Mutating a minibinder against a Roadblock/LAMTOR2 domain

The target is a Roadblock/LAMTOR2 domain-containing protein from Comamonadaceae.

Target sequence: MNRTQALATHQALANRYADLLRRYTEGVDLVAAVIATVDGIEIASQGNKPGVRPAQLAAMASSLLAIAAAAGREVGHGACERLFIETRSGSLLLKPVGRTGELVLCMALSPRAVLAKAFWSADQIGRTLAEV

Starting minibinder sequence: SPDKVIDEAAGGDPERAEKAKEIAREEVEKMKEEIGIDPEEEVRVRVEYSGGELPLPLVVPLEDVLIVLSALAALAASN

All the structures and binding outcomes here are computed, and none has been measured.

The first step makes the mutation L72D in the binder's third helix, and predicted affinity decreases sharply. The leucine rests against target A71 and V75, two small nonpolar side chains on a helix. With aspartate there, the model cannot place the binder with confidence. The likely problem is that a carboxylate would have to give up its water on a surface that offers no hydrogen bonds in return. The starting design remains the running best.

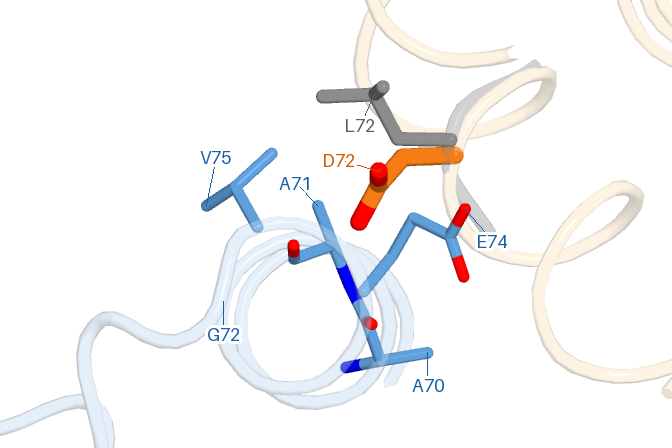
L72D, with the variant laid onto the earlier pose, showing the old side chain in gray, the new one in orange and target residues including A71 and V75 in blue. The close-ups each come from a single predicted structure, whose polar contacts are dashed; the description keeps to bonds found in a majority of the models.

The second step pairs S50Q with L66A, and the variant scores far below the running best. Binder S50, in the loop after the strand, hydrogen bonds to the backbone of target A79 through both its main chain and its hydroxyl. Binder L66, in the third helix, only grazes target L64. Glutamine may be too long to replace the hydroxyl, or alanine may loosen the binder's own core, but no reliable pose emerges and the two effects cannot be separated.

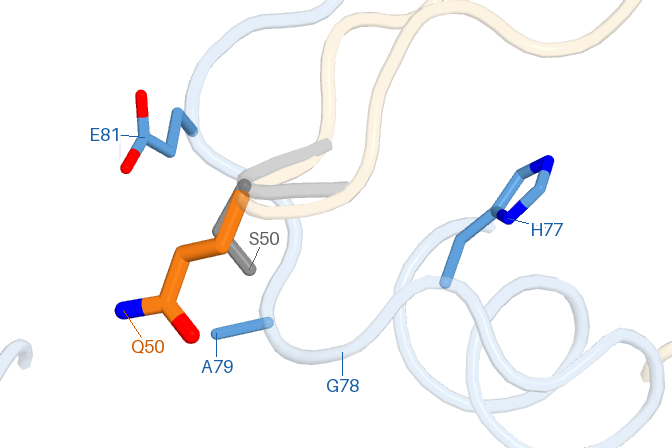
S50Q beside target H77, G78, A79 and E81.

With I35Q, R44K and S50P together, the binder is predicted to bind more weakly. In the running best, binder I35 in the second helix leans on target M60, while binder R44 in the strand makes a backbone hydrogen bond and a salt bridge with target E86. Proline at 50 has neither a hydroxyl nor an amide hydrogen to offer target A79. Any of these changes could matter, and the variant's pose is too uncertain to say which.

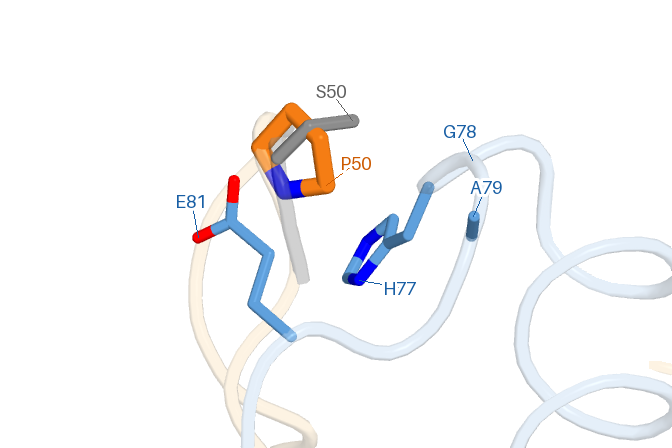
S50P near target H77, G78, A79 and E81.

Next come V43N and V45W, which are predicted to diminish binding greatly. Binder V43, just before the strand, touches target I85 and T87, and binder V45, within it, also meets I85. One mutation makes this contact polar and the other adds a great deal of bulk. The model finds no convincing complex, perhaps because the paired strands need compact nonpolar side chains here.

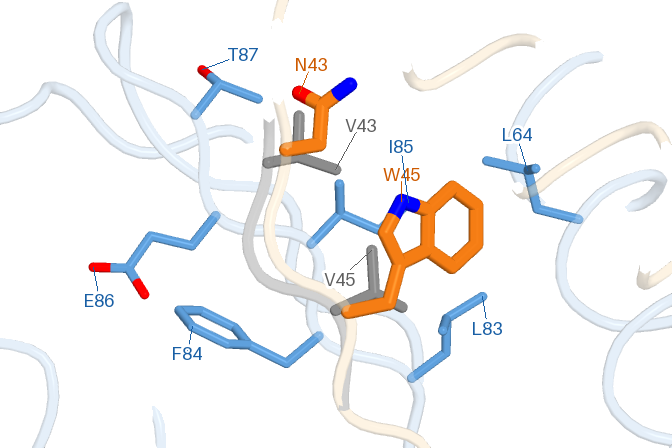
V43N and V45W with target L64 and the strand from L83 to T87.

R44K on its own leaves predicted affinity about the same. The lysine keeps the backbone hydrogen bond to target E86 but loses the salt bridge, and binder V47 slips away from target L83. That salt bridge therefore seems to be worth little, which makes I35Q or S50P the likelier cause of the loss in the third step. The running best keeps its arginine.

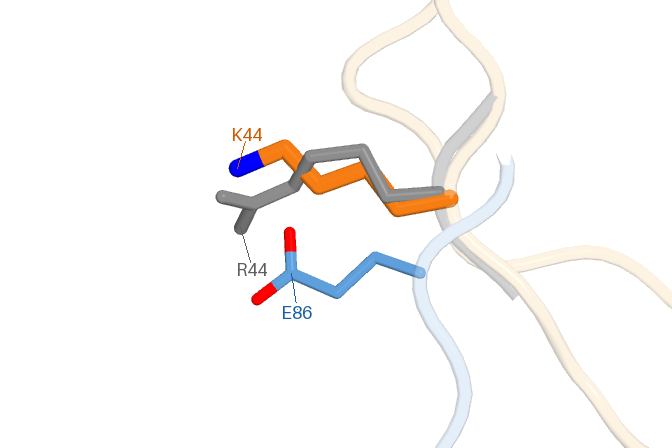
R44K opposite target E86.

The sixth step combines I37W, S50D and L75R, and the design is predicted to bind more tightly. Binder I37, in the loop after the second helix, has no lasting contact with the target, whereas tryptophan spreads across target I85, T87, G90, S91 and L92. In the binder's third helix, R75 lies against target E74 as the leucine did and adds a salt bridge. Binder D50 keeps the main-chain bond to target A79 and touches G78, though it loses serine's side-chain bond and brings a negative charge near target E81.

The second helix also changes partners. Binder E27 now reaches target S63 and L64, and binder K30 meets target M60, while binder M31 and I35 lose their contacts, as does V47 in the strand. The broad indole surface and the new ion pair are plausible sources of the gain, but neither is isolated. All three mutations pass into the running best.

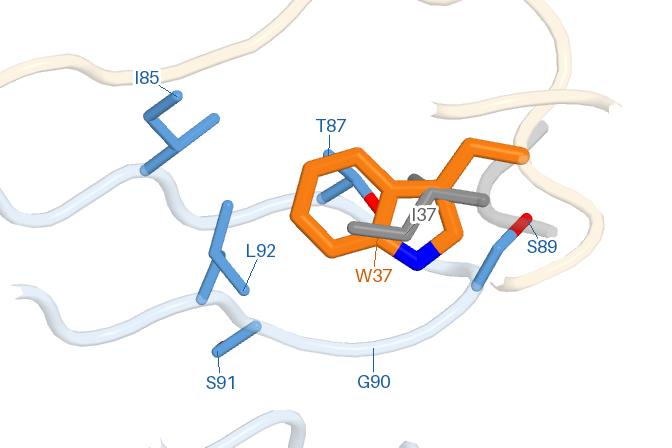
I37W, with the old binder laid onto the new pose, among target I85, T87, G90, S91 and L92.

W37Q with E41A scores below this new running best. Glutamine at 37 touches and hydrogen bonds to target T87 but leaves the rest of the tryptophan's patch uncovered. Binder E41, in the same loop, has a salt bridge to target R88 and hydrogen bonds to R88 and S89, all of which alanine gives up. The loop thus loses both nonpolar and polar contacts, and either loss could explain the result.

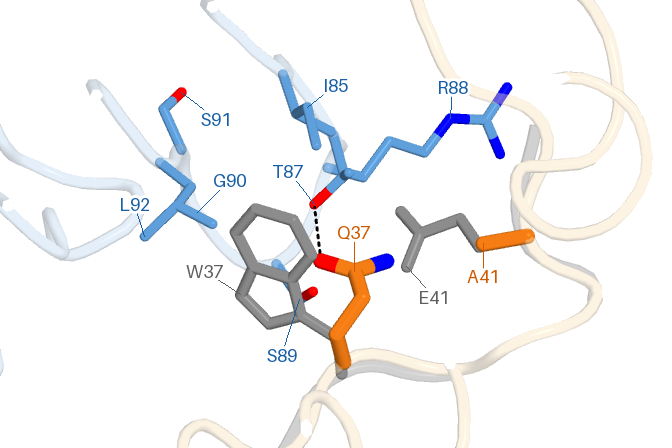
W37Q and E41A with target I85, T87, R88, S89 and L92.

When E22R and Y49M are made together, predicted affinity increases. Binder position 22, in the second helix, makes no persistent target contact with either side chain. At the end of the strand, binder Y49 lies among target A68, G72, H77, A79 and C80 and hydrogen bonds to the backbone of A68 and G72. Methionine gives up those bonds and the A68 contact but keeps the rest. Binder V47 now meets target A68, and binder D50 engages target A79 more fully. A flexible side chain may let the strand settle better, although the charge reversal at 22 could contribute from a distance. Both mutations are carried forward.

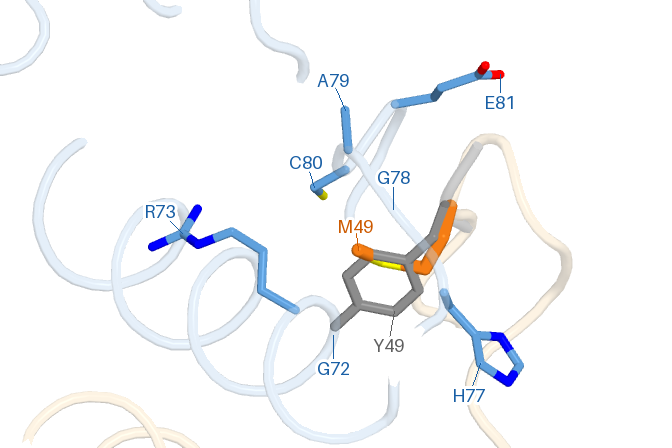
Y49M among target G72, H77, A79 and C80.

E33G, in the binder's second helix, is predicted to diminish binding. The residue is only marginally in touch with target R53 before and after, and the one contact lost is elsewhere, between binder A76 and target A70. The contacts explain little here, though glycine may destabilize the helix.

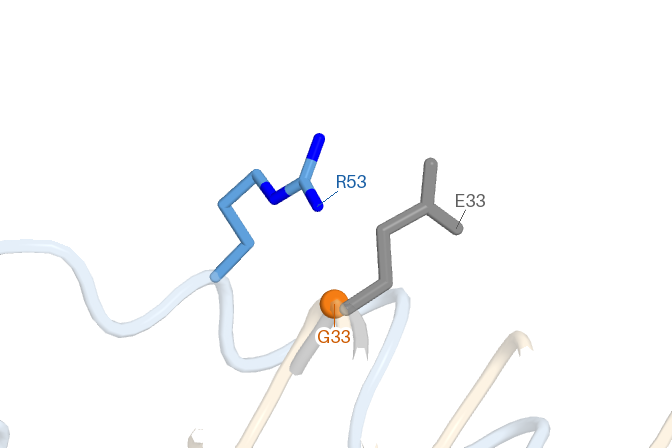
E33G near target R53.

The tenth step joins R44K to M49P, and predicted affinity is far lower, with no dependable pose. Binder R44 by now holds target E86 only through its backbone, a bond that lysine preserved earlier. Suspicion therefore falls on the proline, which would struggle to fill methionine's place between target G72 and C80 and could distort the strand.

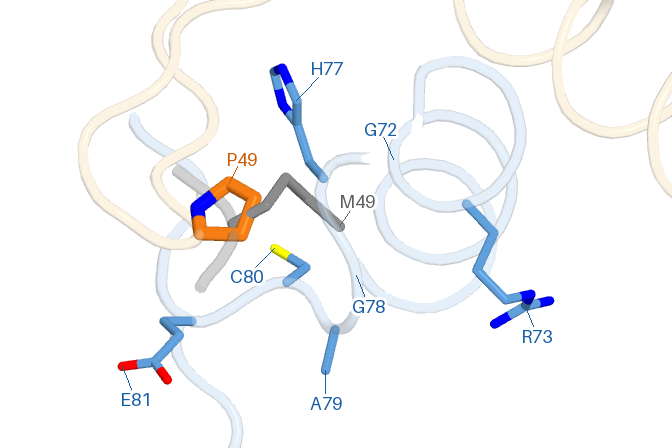
M49P with target G72, H77, A79 and C80.

D50V, E53T and P55N, all in the loop after the binder's strand, together score far below the running best. Valine keeps the main-chain bond to target A79 and removes the like charge beside target E81, but it cannot make aspartate's side-chain hydrogen bond. Binder positions 53 and 55 at most brush target H77. Nearby, binder G52 loses its hydrogen bond to H77, and binder L54 and V47 leave target V75 and A68 respectively, while binder E41 picks up target T87. This suggests a change in loop shape, though no single mutation can be blamed.

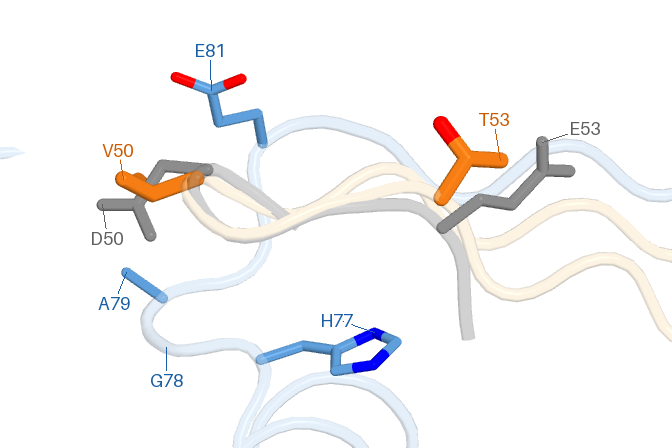
D50V and E53T alongside target H77, G78, A79 and E81.

A variant carrying M49F, D50S and R75L is predicted to bind much more weakly, and its placement on the target is uncertain. Leucine at 75 cannot form the salt bridge to target E74. Phenylalanine brings a rigid ring back to the site by target G72 and H77, without the hydroxyl that let tyrosine hydrogen bond there. Since S50 and L75 were both in the starting binder, the phenylalanine is a reasonable suspect, but this step does not isolate it.

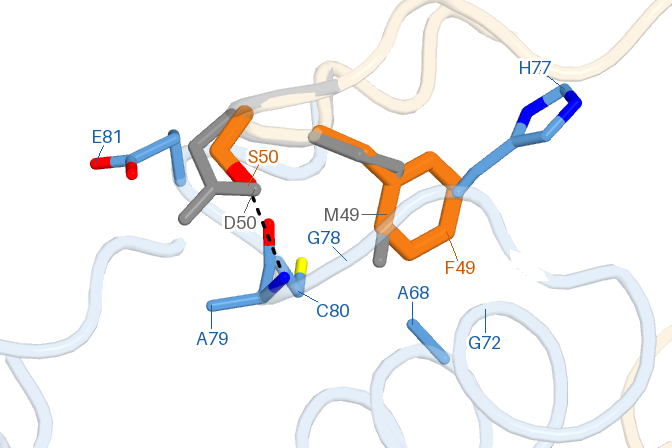
M49F and D50S with target A68, G72, H77, A79 and E81.

M49P is then made alone, and predicted affinity decreases steeply. The model again fails to settle on a complex. Proline is thus sufficient for a loss like that in the tenth step, presumably because it withdraws methionine's contacts with target G72, H77, A79 and C80 while constraining the binder's backbone.

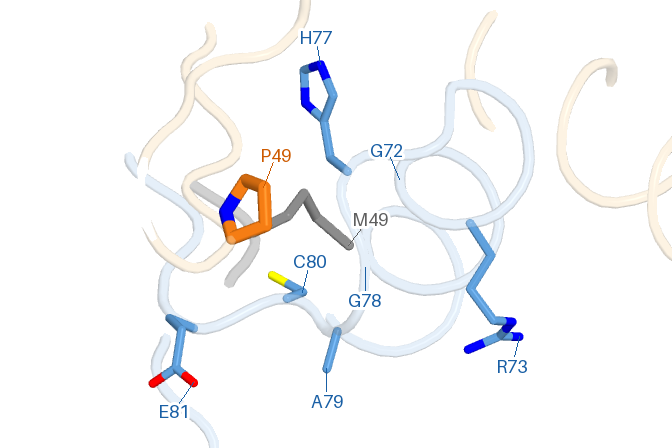
M49P beside target G72 and the stretch from H77 to E81.

D50S by itself scores about level with the running best. Serine makes the same kinds of hydrogen bond to target A79 and avoids the like charge near target E81, but it covers less surface. Binder L54 shifts from target V75 to G72 and H77, and binder G52 loses its bond to H77. These changes may offset one another, and they point to M49F or R75L as the trouble in the twelfth step. Aspartate stays.

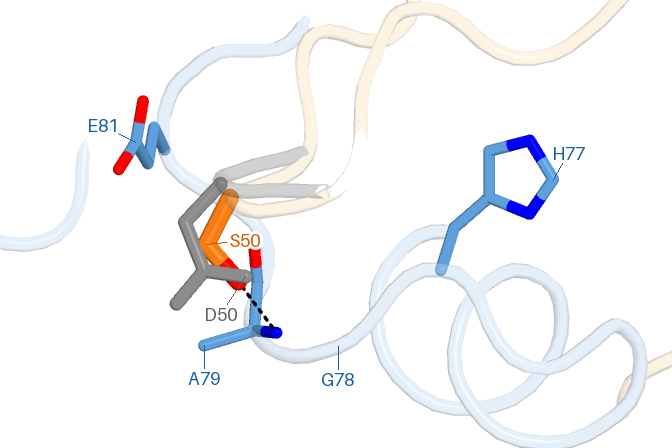
D50S next to target G78, A79 and E81.

E27L, in the binder's second helix, is predicted to boost binding. The glutamate lies against target L64 and I67, a hydrophobic setting for a charged group. Leucine touches only L64, and elsewhere binder L54 gains target G72. Since position 27 acquires no new partner, the benefit probably comes from better matched chemistry, with no carboxylate to strip of water. L27 joins the running best.

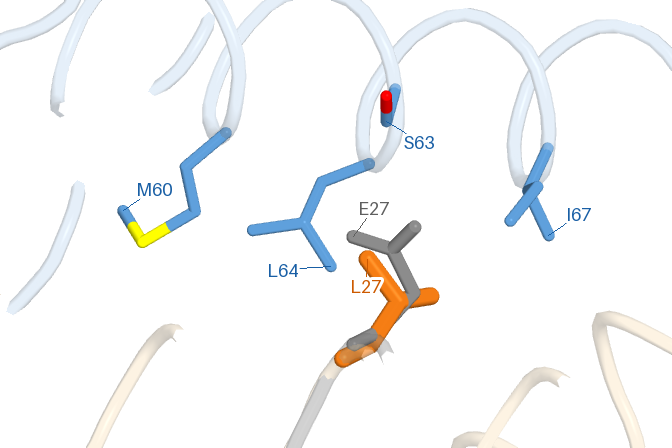
E27L facing target M60, S63, L64 and I67.

The sixteenth step makes M49P on this background, and it scores far below the running best. This time there is a pose to inspect. Proline touches only target G78, abandoning the site that methionine fills. Binder D50 and G51 lose their backbone hydrogen bonds to target A79 and H77 respectively, and a new contact between binder V47 and target C80 evidently does not compensate. The damage appears to spread into the neighboring backbone pairing.

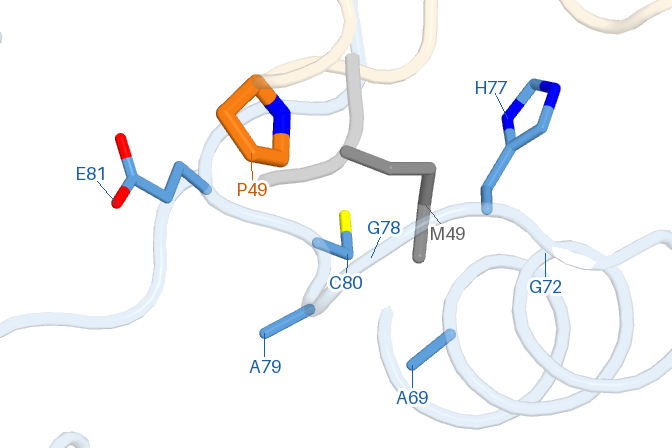
M49P with target G72, H77, G78, A79 and C80.

With E34D in the binder's second helix, predicted affinity is lower. Glutamate touches target Q56 and forms a salt bridge with target R53. Aspartate keeps only the Q56 contact, and binder K30 also comes away from target M60. The charge is unchanged, so the shorter side chain probably just fails to reach the arginine.

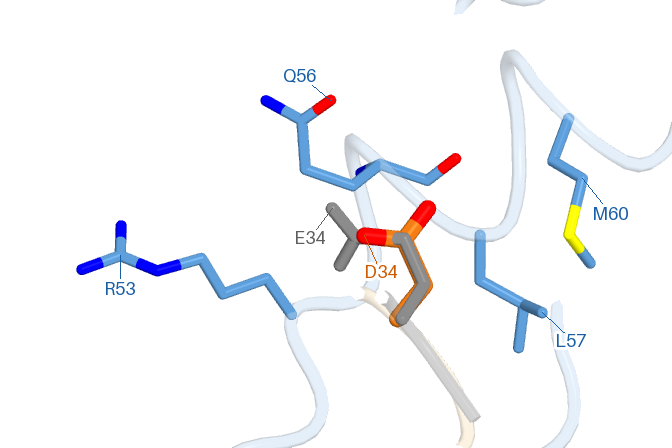
E34D near target R53, Q56 and M60.

L27T together with A73L is predicted to diminish binding severely and gives no trustworthy pose. Threonine offers target L64 less nonpolar surface than leucine does and is less comfortable in a helix. Binder A73, in the third helix, sits against target I67, where a leucine may not fit. Either mutation could be responsible, and neither is kept.

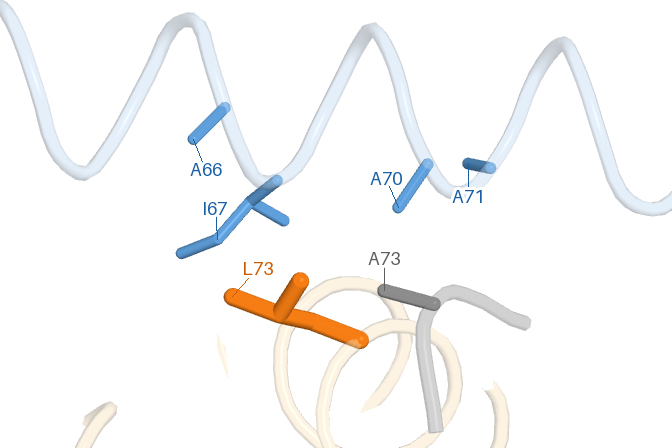
A73L against target A66, I67, A70 and A71.

The overall best is the design from the fifteenth step, carrying E22R, E27L, I37W, Y49M, S50D and L75R. It is predicted to bind far more tightly than the starting design, and its interface is modelled with confidence.

Final sequence: SPDKVIDEAAGGDPERAEKAKRIARELVEKMKEEIGWDPEEEVRVRVEMDGGELPLPLVVPLEDVLIVLSALAARAASN

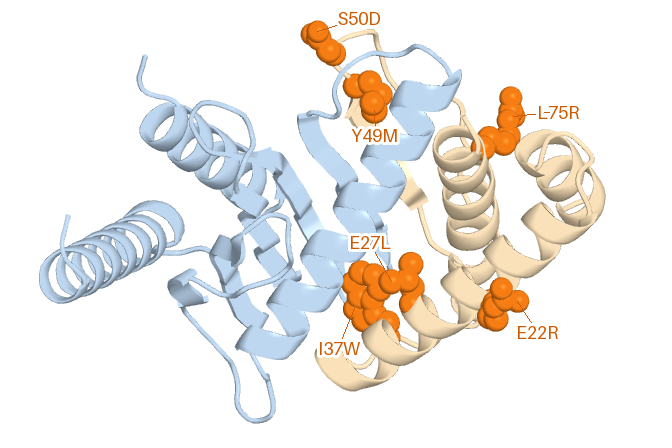
The whole final complex, with the target in pale blue, the binder in pale orange and the side chains that differ from the start as orange spheres.

Against this target, the predictions favor a binder strand that pairs with the target's own. Binder R44, R46 and E48 make backbone hydrogen bonds along target E81 to E86, and binder D50 and G51 continue the pairing onto target A79 and H77. The favored design has compact valines at 43 and 45, methionine at 49, and a short hydrogen-bonding residue at 50, where aspartate and serine do about equally well.

Around that strand, the predictions favor nonpolar side chains on nonpolar surfaces, most clearly binder L27 on target L64 and binder L72 on target A71 and V75. They also favor an acid at binder 34 long enough to reach target R53. Binder W37 on the patch around target I85 and L92, binder E41 by target R88 and S89, binder A73 on target I67 and binder R75 opposite target E74 look useful too, though they were only changed in combination. The clearest things to avoid are proline at 49, aspartate at 72 or 34, and glycine at 33. Extra bulk at 45 or 73 and wholesale changes to the loop after the strand also appear risky.